# Side-chain requirements of a nanobody interface with a bacterial VOC domain-containing protein

The starting design is a nanobody (VHH) that sets all three CDRs against a bacterial VOC domain-containing protein. All structures and shifts in binding described here come from computation, not experiment.

Target sequence: MIFEHFALNVTDIGQVVDWYCKNLGLTIVSEQKAAPFMTFLADGTGRVVLELYSRDDAAKRNFEAEHPLTFHVAFVSADAQKDKERLVAQGATFFEEVHKPDGSHLIMLRDPWGMPLQLCQRTEKF

Starting nanobody: QVQLVESGGGLVQAGGSLRLSCAASGRTSNILKMGWFRQAPGKERDIVAAIAWKGDTTYYADSVKGRFTISRDNAKNTVYLQMNSLKPEDTAVYYCNAITKDRVTGRLDYSWGQGTQVTVSS

Backbone model:
Amino acid sequence: MIFEHFALNVTDIGQVVDWYCKNLGLTIVSEQKAAPFMTFLADGTGRVVLELYSRDDAAKRNFEAEHPLTFHVAFVSADAQKDKERLVAQGATFFEEVHKPDGSHLIMLRDPWGMPLQLCQRTEKF
Amino acid sequence: QVQLVESGGGLVQAGGSLRLSCAASGRTSNILKMGWFRQAPGKERDIVAAIAWKGDTTYYADSVKGRFTISRDNAKNTVYLQMNSLKPEDTAVYYCNAITKDRVTGRLDYSWGQGTQVTVSS
Repeated sequence: MIFEHFALNVTDIGQVVDWYCKNLGLTIVSEQKAAPFMTFLADGTGRVVLELYSRDDAAKRNFEAEHPLTFHVAFVSADAQKDKERLVAQGATFFEEVHKPDGSHLIMLRDPWGMPLQLCQRTEKF
Repeated sequence: QVQLVESGGGLVQAGGSLRLSCAASGRTSNILKMGWFRQAPGKERDIVAAIAWKGDTTYYADSVKGRFTISRDNAKNTVYLQMNSLKPEDTAVYYCNAITKDRVTGRLDYSWGQGTQVTVSS
């Protein structure tokens, strides 16, 4: 089995897609111009990782009511502190950070819509 | 909607200091961050500094790091930019910016002030 994507049901999909592309370096691989605006985003390797849509027949998750350890998405960061500052300047919020004994720096943020977003600056890559 | 009013600009000699202020009014409860941008003649508007409305996270452009300090007073809905060791290259119109999020729709709105002129003479 190979991981394909996870999906989010979002309210203002145009802004969510734009924010993710601009700030996380994701790219649009496929999109619908009509409801539910189903959009597939690839990461910096060109691999699809995320599906977004705006559907009224499914709940939109209230991430702010959940602890980030219940669910989060993590990205590789070359400089977690610099990425934290840049993302907060674009409307993300800081939640917590951890400096691990091996020198790794992990920063938990929320995107502007509350989705928990982790920056992983690891001493040894996975 | 938020309305933003800048003040504190002016003419100053190189090496001098200025303090900019930006007061927010209107629907201020939804502010995610405030910040400062600047635009020199013939240039694009560039980010200078930003501060999260909650917590202590700040951002500075590399060109101003160590010389400029952003701070906020939530009781007054005001953000400040302390500008020290000013250079002629800092000459620009400085704009206050806010990002707000609608609680119901999740829509982000970008609000801008009218700008305040900062001129640094050599």

Residues are numbered sequentially along each chain, without an antibody scheme. Much of the interface follows the target helix running from K84 to Q90. From CDR2, T57 rests against target K84 and V88, Y59 lies across E85, R86 and A89, and A50 meets A89. In CDR1, K33 also touches A89, while L32 reaches P112 in a neighbouring target loop.

CDR3 spans both surfaces. Its I99 meets target Q90, and K101, G106 and L108 gather around target P112 and W113. K101 also forms a salt bridge with target E64.

## The helix face and the neighbouring loop

The first mutant, Y59→I, is predicted to bind worse than the starting design, which serves as the baseline. The CDR2 tyrosine covers target E85, R86 and A89, whereas the isoleucine mutant cannot be placed reliably. A broad ring probably spans this stretch of helix better than a compact, branched side chain.

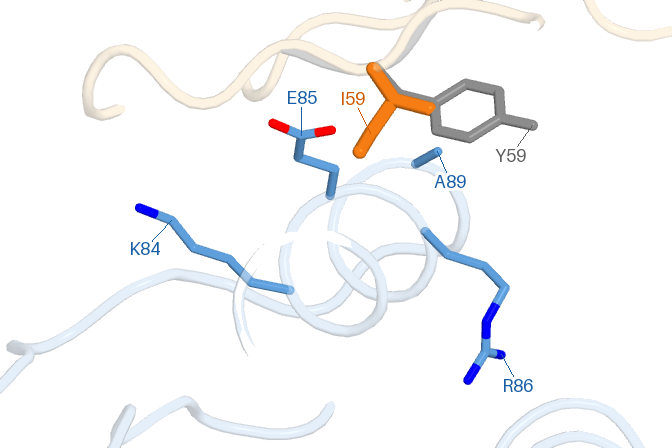
Y59→I is overlaid on the earlier pose, with the old side chain in gray, the new one in orange and target K84, E85, R86 and A89 in blue. Throughout, dashed lines are the polar contacts of just the one model drawn; some don't hold up in repeat predictions, and the text doesn't count them.

In CDR3, I99→V is expected to hurt greatly. Isoleucine sits against target Q90 at the end of the helix, and with valine no dependable binding arrangement emerges. Valine is only one carbon smaller, which suggests that the contact depends closely on reach.

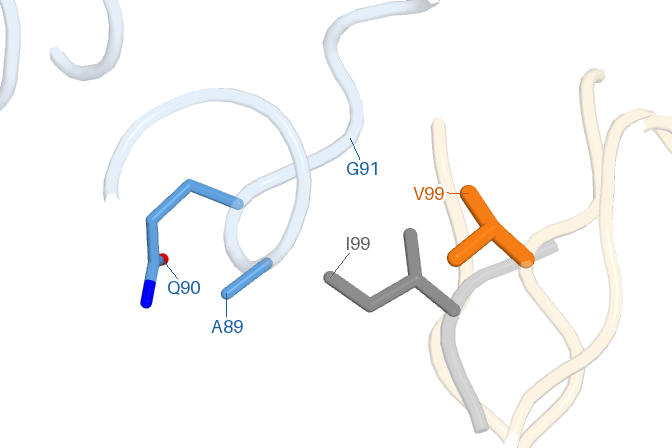
I99→V is shown beside target A89, Q90 and G91.

The A52→L mutant is predicted to bind far worse. This CDR2 alanine only grazes target V88, and leucine leaves the nanobody's position uncertain. A light contact need not mean spare room, and the larger side chain may crowd the target.

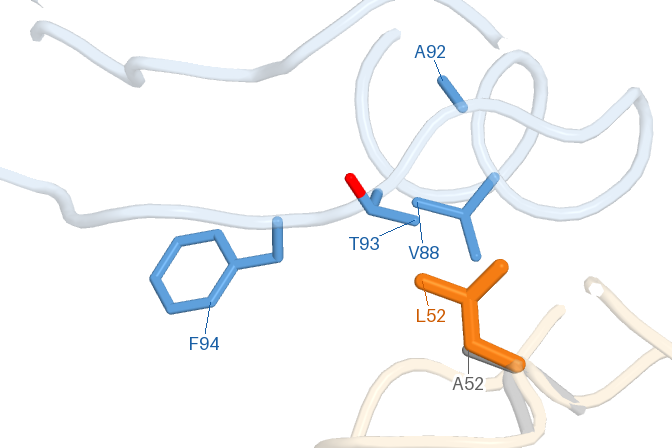
A52→L is overlaid on the earlier pose near target V88, A92, T93 and F94.

Further along CDR2, T58→W is expected to hurt badly. Threonine makes marginal contact with target E85, and the tryptophan mutant has no trustworthy placement. So faint a contact does not explain the loss, although the bulky ring might disturb the strand that presents binder T57 and Y59.

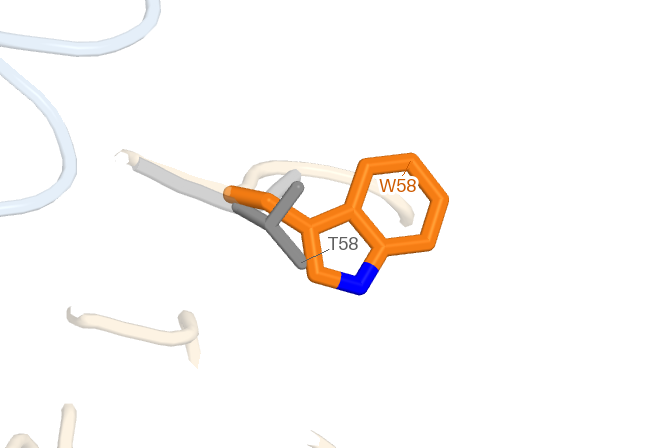
T58→W is overlaid on the earlier pose, with no target residue close enough to draw.

With L108→V in CDR3, predicted binding is far worse. Leucine nestles against target Q15, P112 and W113 while its backbone hydrogen-bonds to Q15, but the valine complex cannot be modelled with confidence. Being shorter and branched nearer the backbone, valine may be unable to reach the proline and tryptophan rings while keeping that bond.

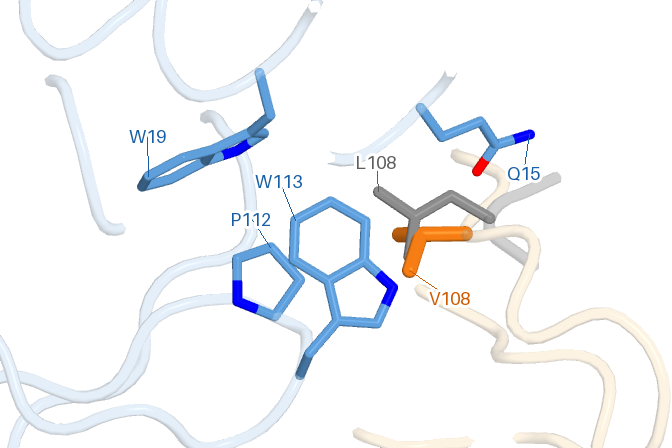
L108→V is shown among target Q15, W19, P112 and W113.

## The base of CDR3 and the CDR2 strand

The change T100→S is expected to help, and this mutant becomes the baseline. Neither residue touches the target consistently. Elsewhere, binder K33 gains a hydrogen bond to the backbone of target A89, and binder T57 gains contact with E85. The benefit therefore seems indirect, perhaps because losing a methyl group lets the nanobody settle differently against the helix.

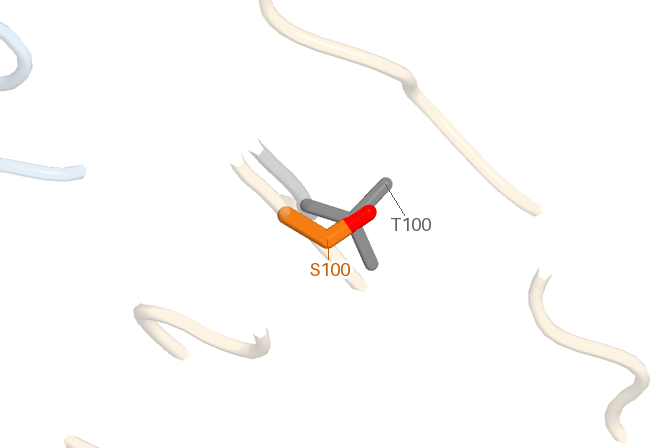
T100→S is shown with no target residue near enough to include.

Repeated with S100 in place, I99→V is predicted to bind far worse than the new baseline. The isoleucine contact with target Q90 again gives way to an uncertain placement, so the neighbouring serine does not appear to make a shorter side chain acceptable.

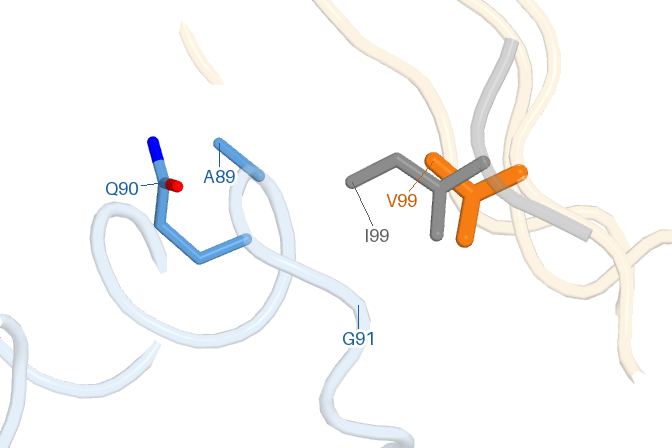
I99→V appears with target A89, Q90 and G91.

In CDR2, T57→D is expected to hurt severely. Threonine lies against target K84, E85 and V88, while aspartate holds no lasting contact and the nanobody shifts. Binder I47 now meets A89, but L32 loses target G91 and P112, and K33 loses its packing against A89. Aspartate lacks threonine's methyl group and brings a negative charge near E85, either of which could favor the displacement.

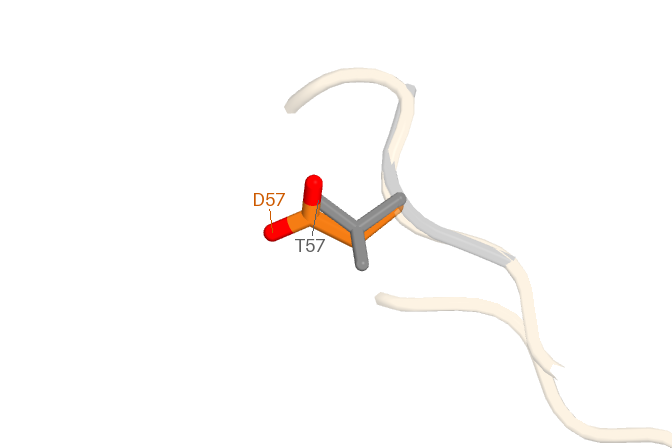
T57→D is shown with the old binder overlaid on the new pose and no target residue within drawing distance.

Predicted binding is far worse for Y59→L. Where tyrosine covers target E85, R86 and A89, leucine yields no reliable complex. Together with the isoleucine result, this suggests that hydrophobicity alone cannot replace the flat shape or polar tip of tyrosine.

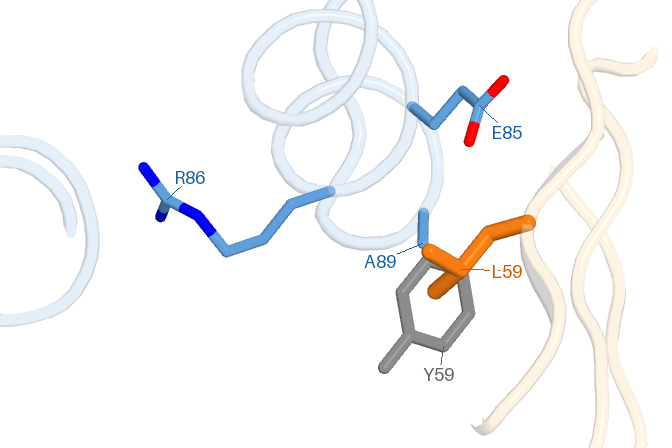
Y59→L is overlaid on the earlier pose beside target E85, R86 and A89.

## CDR3 and its polar partners

The K101→R mutant is predicted to bind better, and the change joins S100 in the baseline. Lysine forms a salt bridge with target E64 and a hydrogen bond to the backbone of P112. Arginine keeps both and adds contact with W113, which lysine makes in the starting design but not after T100→S. Its flat guanidinium group plausibly lies against the tryptophan while still serving the polar partners.

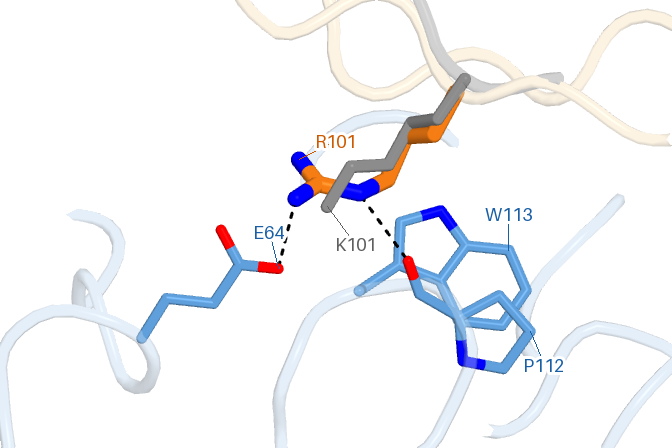
K101→R is shown with target E64, P112 and W113.

The change R107→I is expected to hurt. In the current baseline, this arginine forms a salt bridge with target D12, whereas isoleucine merely brushes D12 and Q15. The likely cost is a lost charge pair on a polar surface that offers little to a hydrophobic replacement.

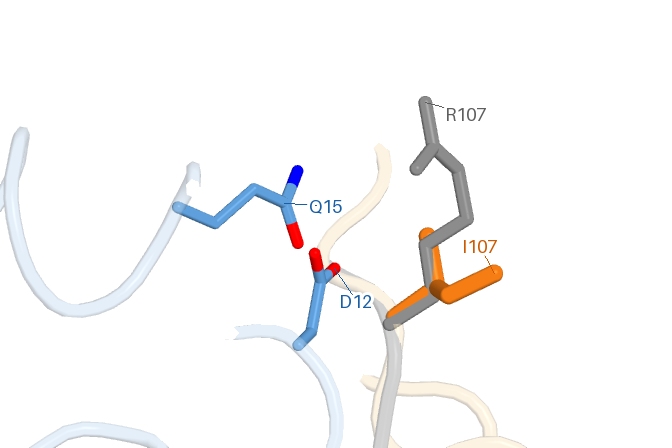
R107→I is shown next to target D12 and Q15.

With I99→Q, the nanobody is predicted to bind far worse. Isoleucine leans on target Q90, and although glutamine could in principle hydrogen-bond there, the mutant finds no convincing position. The site seems to reward a nonpolar fit even though the target residue is polar.

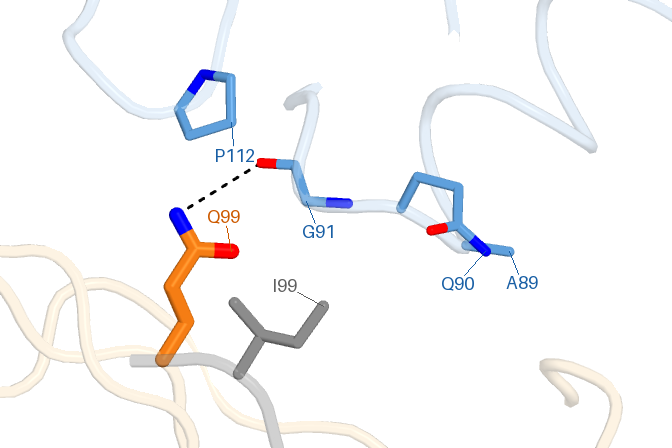
I99→Q is shown near target A89, Q90, G91 and P112.

## Around the helix tip

In CDR1, K33→T is expected to help greatly, and it is carried forward with S100 and R101. Lysine touches target A89 and hydrogen-bonds to its backbone. Threonine still touches A89 but bonds to the backbone of V88 instead, and binder R107 gains contact with target Q15. A short hydroxyl-bearing side chain may satisfy the helix backbone without the cost of confining a long, charged lysine.

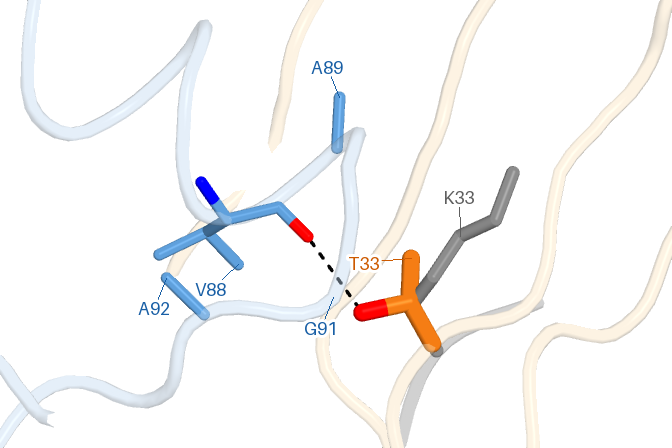
K33→T is shown beside target V88, A89, G91 and A92.

Against this baseline, I99→L is predicted to bind worse. Isoleucine now contacts both Q90 and G91 of the target, while leucine retains only Q90. Since the two side chains are isomers, the position of the branch probably matters as well as size and hydrophobicity.

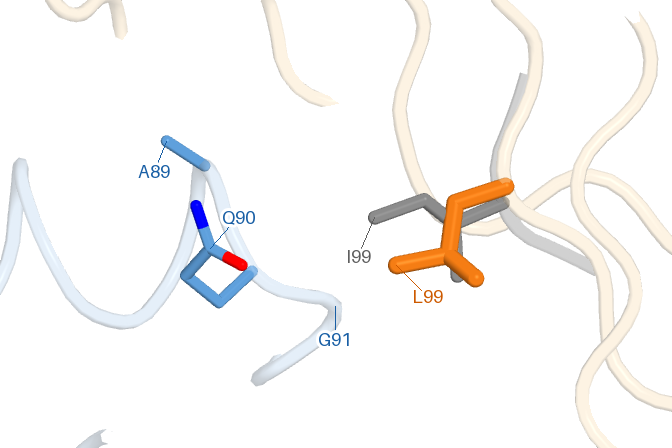
I99→L is shown with target A89, Q90 and G91.

## CDR2 along the helix

The change T57→L is expected to hurt considerably. Leucine preserves threonine's contacts with target K84 and V88 but gives up E85. That difference alone hardly explains so large an effect, though extra bulk and loss of the hydroxyl may suit this partly charged surface poorly.

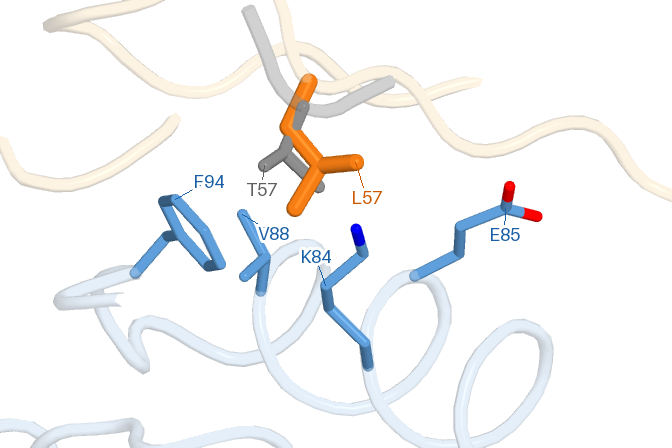
T57→L is shown with target K84, E85, V88 and F94.

At the same position, T57→P is predicted to bind worse. Proline keeps target V88 and reaches F94, but loses K84 and E85. The new hydrophobic contact apparently fails to repay those lost on the helix, and proline may also strain the CDR2 backbone.

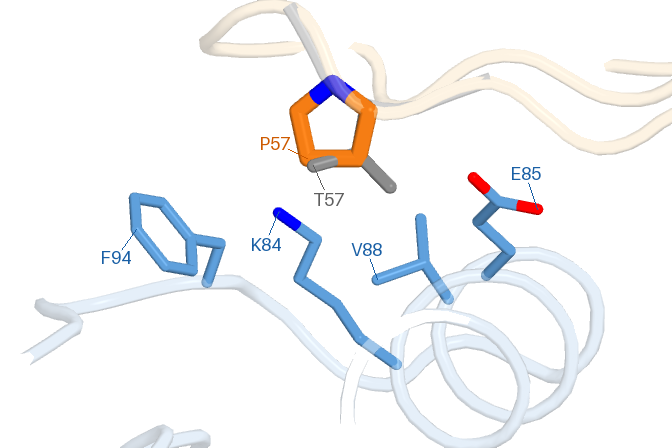
T57→P appears beside target K84, E85, V88 and F94.

For Y59→E, predicted binding is worse. Glutamate touches the same target residues as tyrosine, namely E85, R86 and A89, but binder I99 loses its contact with G91. Keeping the same neighbours need not preserve the quality of a contact: glutamate offers less surface than a ring, and any attraction to R86 may be offset by E85.

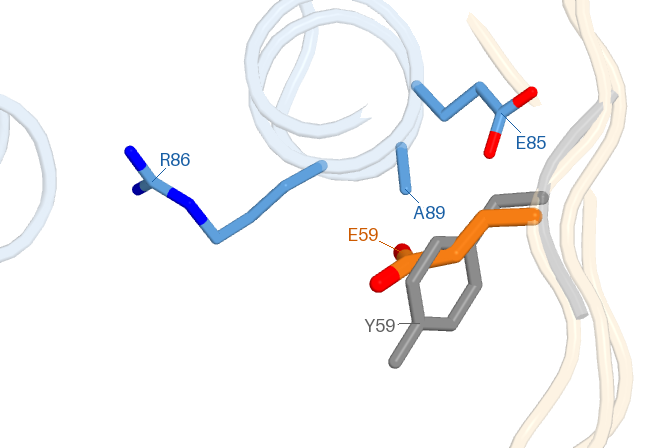
Y59→E is shown against target E85, R86 and A89.

## CDR3 beside target E64 and W113

The change R101→I is expected to leave binding about the same, and the baseline keeps its arginine. That arginine pairs with target E64, hydrogen-bonds to the backbones of P112 and W113, and rests against W113. Isoleucine only skims P112 and W113, and binder R107 loses its contacts with target D12 and Q15. Binder R103, however, takes over the salt bridge to E64, which may partly explain why these losses cost so little.

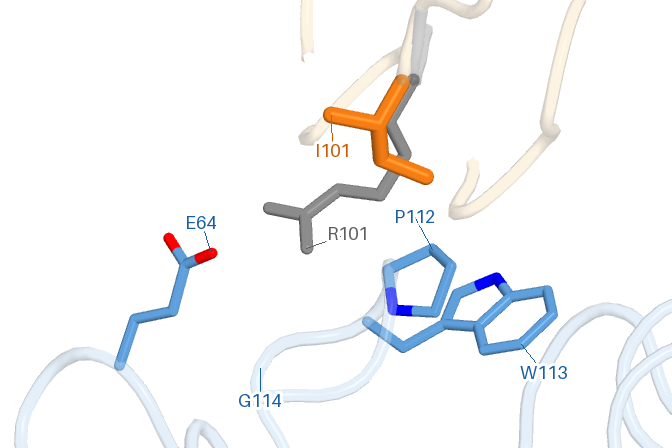
R101→I is shown with target E64, P112, W113 and G114.

## The interface as a whole

The best design combines K33→T, T100→S and K101→R. It is predicted to bind far better than the starting nanobody, and its interface is modelled with confidence.

Final nanobody: QVQLVESGGGLVQAGGSLRLSCAASGRTSNILTMGWFRQAPGKERDIVAAIAWKGDTTYYADSVKGRFTISRDNAKNTVYLQMNSLKPEDTAVYYCNAISRDRVTGRLDYSWGQGTQVTVSS

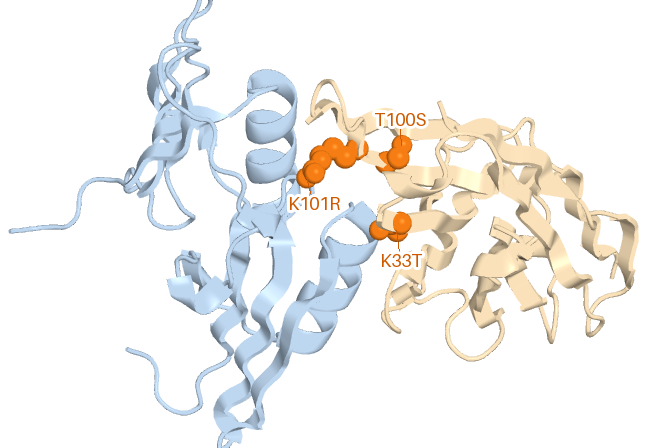
The whole final complex is shown with the target in pale blue, the binder in pale orange and the side chains that differ from the start as orange spheres.

Along the target helix, the predictions favor threonine at binder position 33 to bond with the V88 backbone, threonine at 57 against K84, E85 and V88, and tyrosine at 59 across E85, R86 and A89. At the helix tip, they prefer isoleucine at 99 to shorter, polar or differently branched alternatives, with serine at 100 apparently helping indirectly.

Around target Q15, P112 and W113, they favor leucine at binder position 108. Positive charges suit the nearby acids, with binder R107 facing D12 and R101 facing E64, although position 101 seems more forgiving when another arginine can step in.

The predictions argue against added bulk at binder positions 52 and 58, aspartate, leucine or proline at 57, aliphatic or acidic replacements at 59, a hydrophobic replacement at 107, and shortening at 99 or 108. They favor closely fitted side chains on the helix, hydrogen bonds to the target's backbone and complementary charges on CDR3.